# Tuning a minibinder against a DUF3467 protein

The target is a DUF3467 domain-containing protein from a Trueperaceae bacterium, and the binder is a 91-residue miniprotein. Nothing here rests on binding measurements: every structure and outcome is computed.

Target sequence: MADDQGRPNAPQGARPMKLEIDAETAKGRFVNAAIVTHTEDAFFIDFALAYPRQPVRVLGRMIMSPQHAKALLRTLADNVARFEKRVGEIPERPLPNVGQGDTEPSN

Starting binder: MSEEERELVERIIREAEEIIRKYGAKGKVYYDPGSETFFIRINVDGFEIDIVLNIEALSPKLDEEWYELVLNFVDSLLFNIKTGRWSFRLR

The binder's third strand pairs with a target strand, its E48, D50, V52 and N54 making backbone hydrogen bonds with target T37, V36, A34 and N32. Binder I51 rests on target I35, and the following loop places A57 and L58 against target F30.

The binder's second helix lays L69 and F73 over a patch that includes target A50, P52 and V56, while its E65 forms a salt bridge with target R53. Near the binder's C-terminus, F88 and L90 meet target F44. Binder Y30, D32 and P33 touch the target's proline-rich tail.

## 1. G34A + F88W

G34A + F88W is predicted to boost binding, and this mutant becomes the reference. Binder A34 settles against target P91 and E92, which glycine only grazes. Binder W88 keeps the phenylalanine's partners, target T37 and F44, with a broader ring. Both mutations plausibly bury more surface, but their contributions cannot be separated.

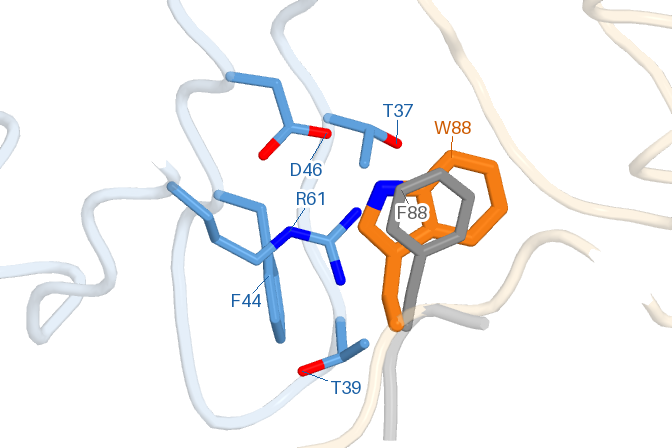
Binder F88W near target T37 and F44, with the old side chain gray, the new one orange and target residues blue. In every panel, a dashed line is a polar contact in that particular model; the description keeps to bonds found in a majority of the models.

## 2. I51V + A57W

With I51V + A57W, predicted affinity falls, so the reference stands. Binder V51 still meets target I35, but W57 loses the alanine's contact with target F30, and binder L58 leaves target F30 and N32 for P52. The bulky tryptophan may be displacing this loop.

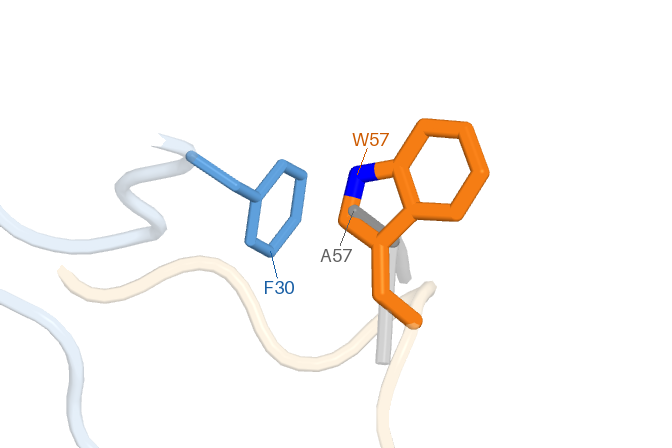
Binder A57W with target F30.

## 3. L53R + E65K + W88H

L53R + E65K + W88H is predicted to be strongly deleterious and is discarded. The complex cannot be modelled reliably, leaving only the old contacts as clues. Arginine brings charge to where binder L53 meets target A33, lysine turns an attraction to target R53 into likely repulsion, and histidine offers target F44 a smaller, more polar ring.

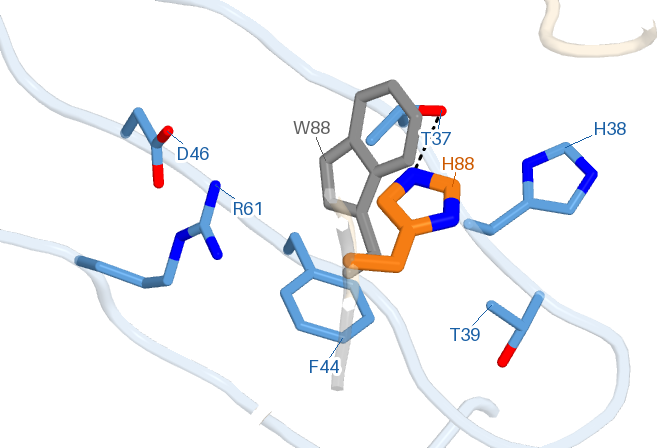
Binder W88H with target T37 and F44.

## 4. A34V + A57V

A34V + A57V is predicted to be neutral, and both alanines stay. Binder V34 still touches target P91 and E92, and binder V57 still touches target F30. These loop sites seem to accept a little extra bulk without rewarding it.

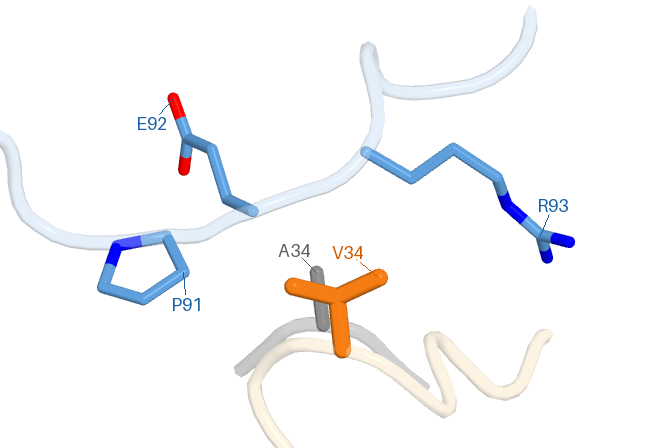
Binder A34V beside target P91, E92 and R93.

## 5. F47Y + W86Y + S87T

Predicted affinity rises with F47Y + W86Y + S87T, making this the reference. Binder Y86 keeps the contact with target I35, gives up target V58 and gains a hydrogen bond to target D46, whose carboxylate suits a hydroxyl donor. That bond is a plausible cause, though not an isolated one. Binder T87 retains the backbone hydrogen bond to target R61, and binder Y47 stays peripheral.

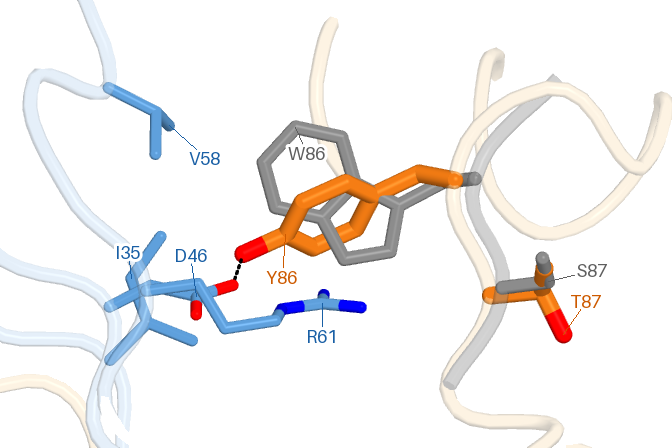
Binder W86Y + S87T near target I35, D46 and R61, with the old binder overlaid on the new pose.

## 6. N54I + L69V + W88R + L90R

N54I + L69V + W88R + L90R is predicted to diminish binding sharply and is dropped. Binder I54 preserves the strand pairing, but V69 no longer reaches target Y51, and binder R90 lets go of target F44. Binder R88 gains hydrogen bonds to target T37 and H38, which apparently cannot offset lost packing and added charge beside a hydrophobic patch.

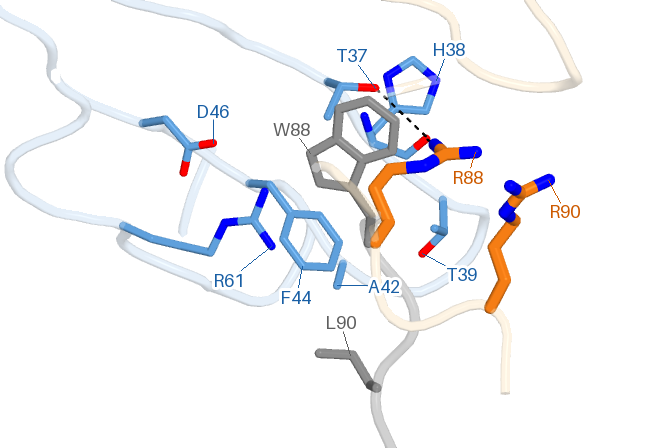
Binder W88R + L90R with target T37, H38 and F44.

## 7. E5P + I49V + P60L + L77M

E5P + I49V + P60L + L77M leaves predicted affinity about level, so the reference holds. Binder P5 is off the interface, and V49 only skims the target strand. Binder L60 and M77 gain contact with target P52 and I35, respectively, but binder A57 and L58 slip off target F30. The gains and losses may cancel.

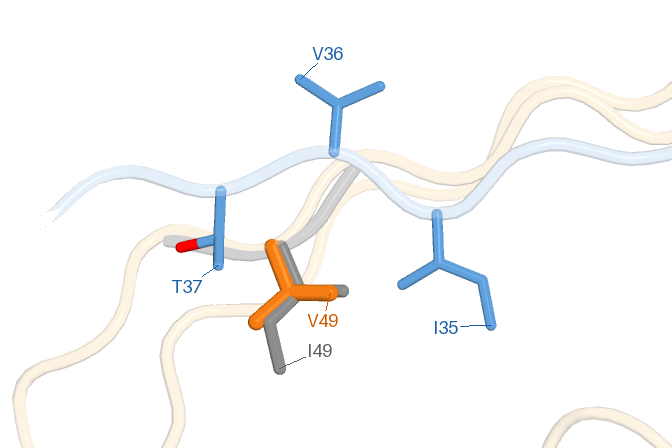
Binder I49V beside target I35, V36 and T37, with the old binder overlaid on the new pose.

## 8. A34L + W88V

Predicted affinity is lower for A34L + W88V, which is not kept. Binder L34 adds a contact with target P91, and binder V88 still meets target T37 and F44. The partners alone do not explain the decline, though valine probably covers less of them than tryptophan does.

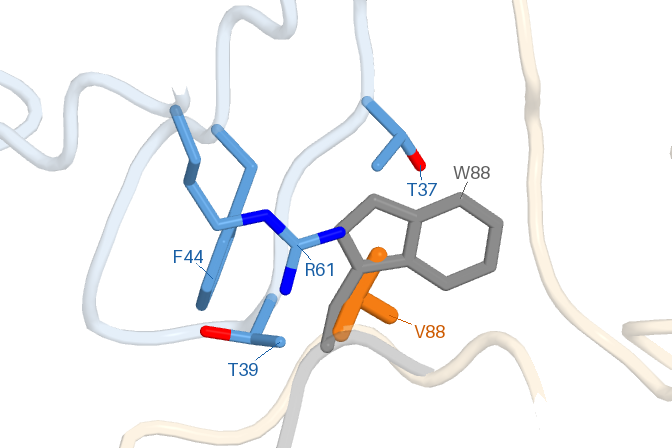
Binder W88V near target T37 and F44, with the old binder overlaid on the new pose.

## 9. D32S + S35A + D50Y + I51L

D32S + S35A + D50Y + I51L is predicted to be deleterious and is set aside. Binder S32 gains a hydrogen bond to the backbone of target R93, while binder A35 stays marginal and Y50 maintains the strand pairing. Binder L51, however, only brushes target I35. Isoleucine, whose β-branching favors strands, may fit better here.

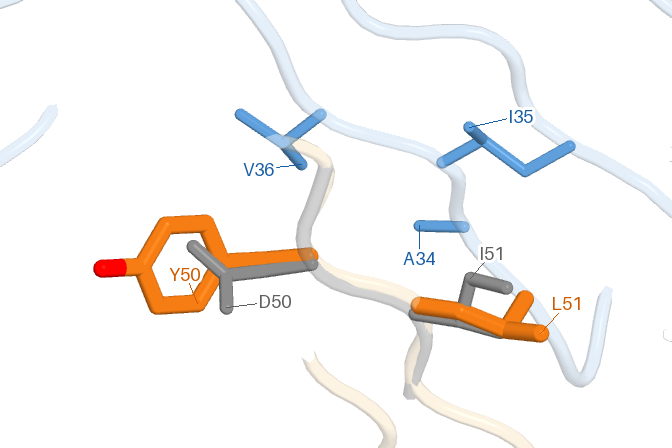
Binder D50Y + I51L along target A34, I35 and V36, with the old binder overlaid on the new pose.

## 10. E48V + N54D + L58F + N80L

E48V + N54D + L58F + N80L is predicted to be beneficial and becomes the reference. Binder F58 reaches target L49 as well as F30, N32 and Y51, suggesting that a ring fills this partly aromatic site better. Binder V48 and D54 keep their backbone hydrogen bonds, with D54 also resting against target N32. Binder L80 makes no lasting contact. No single mutation can take the credit.

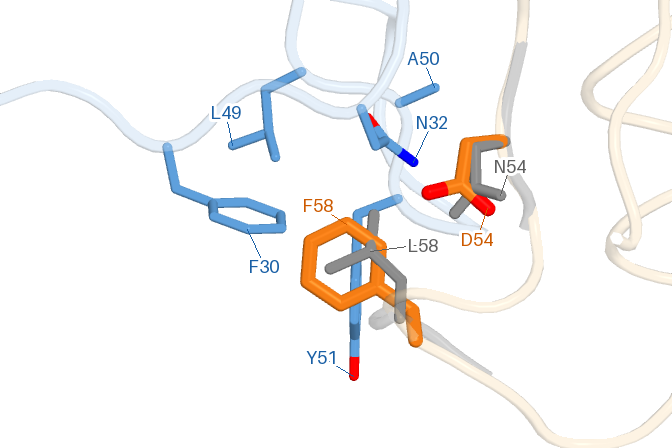
Binder L58F + N54D among target F30, N32, L49 and Y51, with the old binder overlaid on the new pose.

## 11. Y30A + L69Y + F73L

Predicted affinity falls steeply with Y30A + L69Y + F73L, and the reference is retained. Binder A30 loses target P96, and binder L73 and L77 both lose target I35. Binder Y69 adds hydrogen bonds to the target backbone at Y51, Q54 and V56, yet these seem a poor exchange for the helix's original hydrophobic fit.

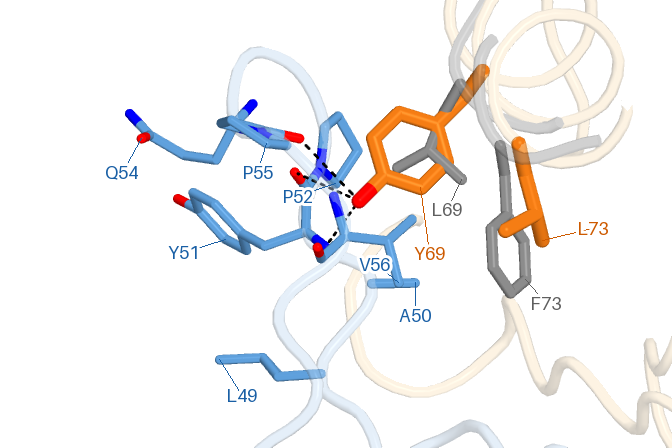
Binder L69Y + F73L near target Y51, Q54 and V56.

## 12. Y30F + E65A

Y30F + E65A is predicted to be neutral and is not adopted. Binder F30 loses target P96, while binder A65 touches target R53 without a salt bridge. Neither lost interaction appears essential.

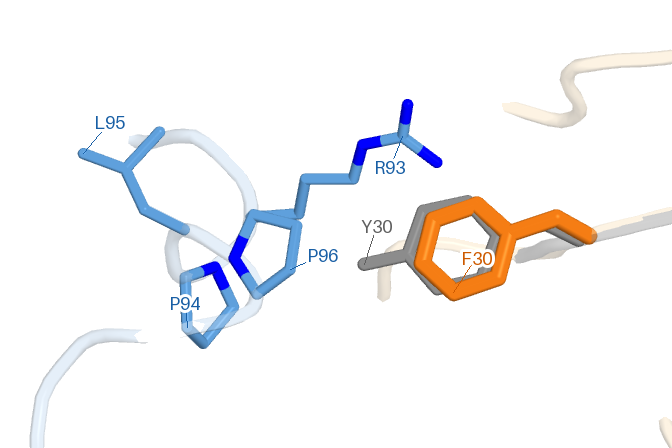
Binder Y30F with target R93 through P96.

## 13. L53E + L69M

For L53E + L69M, predicted affinity is much lower, and both leucines stay. Binder M69 holds target A50 but loses Y51, P52 and V56. Binder E53 presses against target A33 and A50, whose nonpolar side chains are unlikely to compensate a carboxylate for shedding water.

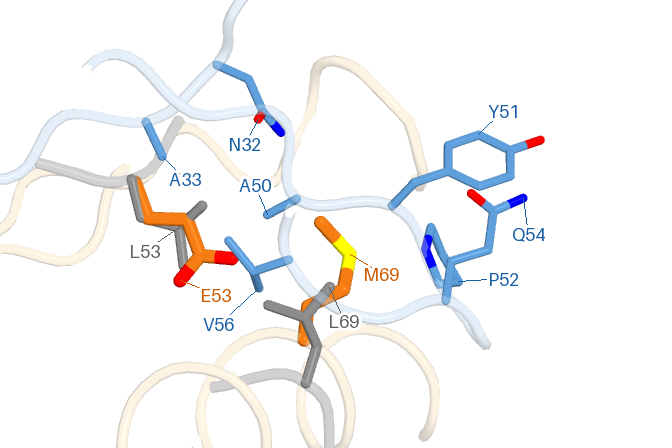
Binder L69M + L53E with target A33, A50, Y51, P52 and V56.

## 14. S35T + L69F

S35T + L69F is predicted to diminish binding, leaving the reference in place. Binder T35 remains marginal, and F69 keeps all the leucine's partners. Elsewhere contacts shift both ways, with binder L77 leaving target I35 and binder Y86 gaining it. The rigid ring may alter how the helix sits.

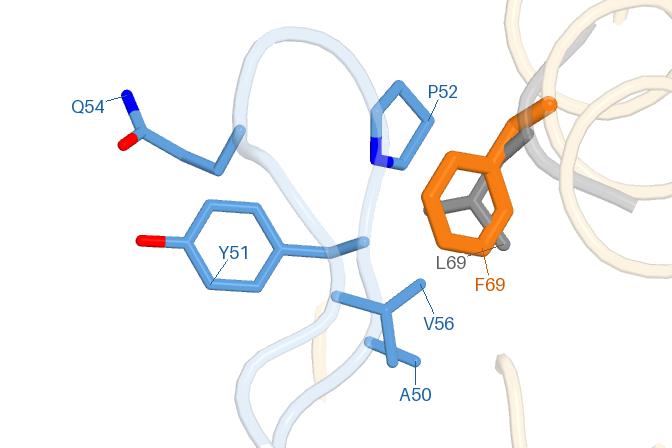
Binder L69F against target A50, Y51, P52 and V56.

## 15. E7K + Y30R + D54N + E65D

Predicted affinity hardly changes with E7K + Y30R + D54N + E65D, so none is carried forward. Binder K7 lies off the interface, R30 only grazes the target's tail, and binder D65 preserves the salt bridge to target R53. Binder N54 keeps its backbone bonds, hinting that aspartate is not what drives mutant 10.

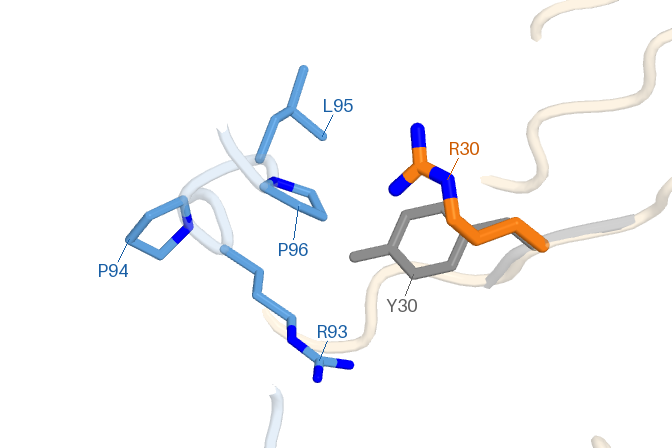
Binder Y30R with target R93 through P96.

## 16. Y30L + W66E + W88F

Y30L + W66E + W88F is predicted to be deleterious and is dropped. Binder L30 shifts from target P96 to V98. Binder E66 still meets target P52, and binder F88 still meets target T37 and F44, but each offers less nonpolar surface than tryptophan. Binder F58 and L69 also lose target N32 and V56, respectively, suggesting a looser fit.

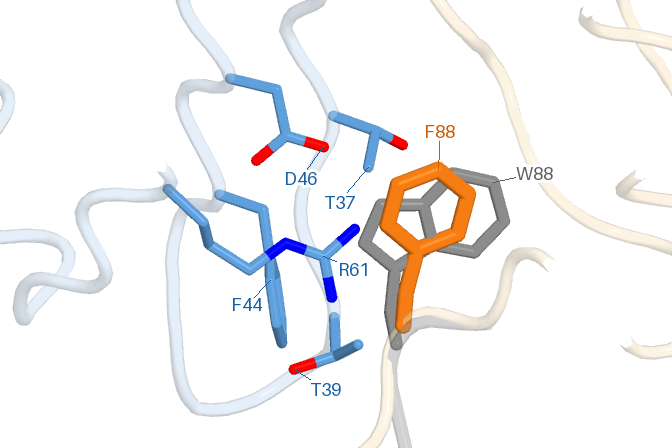
Binder W88F near target T37 and F44.

## 17. R41Y + Y47L + T87Q

With R41Y + Y47L + T87Q, predicted affinity falls and the reference stands. Binder Y41 gains contact with target V98 and P105, binder L47 remains peripheral, and Q87 keeps the backbone hydrogen bond to target R61. These contacts offer no clear explanation.

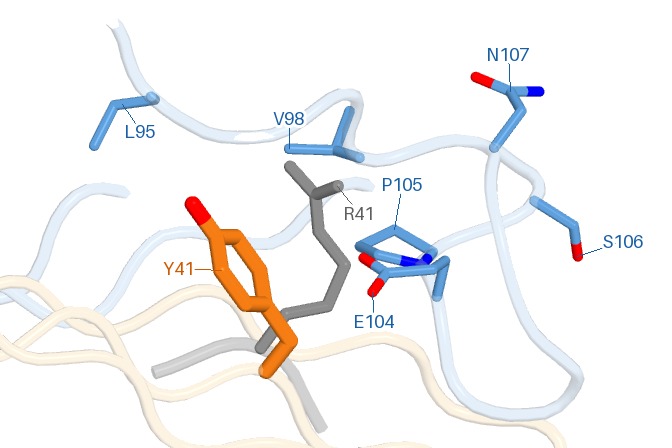
Binder R41Y near target V98 and P105.

## The resulting design

Mutant 10 is the best overall, with much higher predicted affinity than the start and a confidently modelled interface. It carries G34A + F47Y + E48V + N54D + L58F + N80L + W86Y + S87T + F88W.

Final binder: MSEEERELVERIIREAEEIIRKYGAKGKVYYDPASETFFIRINVDGYVIDIVLDIEAFSPKLDEEWYELVLNFVDSLLFLIKTGRYTWRLR

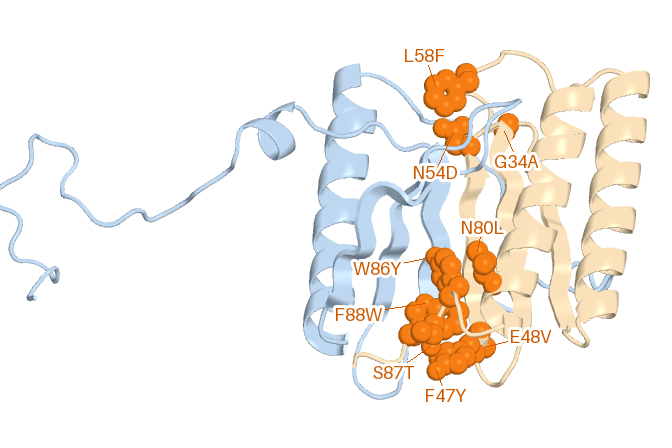
The whole final complex, with the target pale blue, the binder pale orange and side chains that differ from the start as orange spheres.

## What this target wants

The predictions favor a binder strand paired with target N32 through T37, flanked by closely fitted hydrophobic side chains. The pairing at binder positions 48, 50 and 54 survives substitution, whereas isoleucine looks preferable at binder position 51, against target I35. On the helix, the favored binder has L69 over target A50, Y51, P52 and V56, supported by its own W66 and F73.

In the binder's loops, the predictions favor F58 between target F30 and Y51, Y86 bonded to target D46, and W88 with L90 over target F44. Small side chains suffice at binder positions 34 and 57, while 30 and 65 tolerate some variety.

Because the mutations come in groups, individual preferences remain inferences. Still, the predictions argue against charge at binder positions 53, 88 and 90, a smaller residue at 88, tryptophan at 57, and every replacement tried for L69. They favor preserving hydrophobic fit over adding hydrogen bonds at its expense.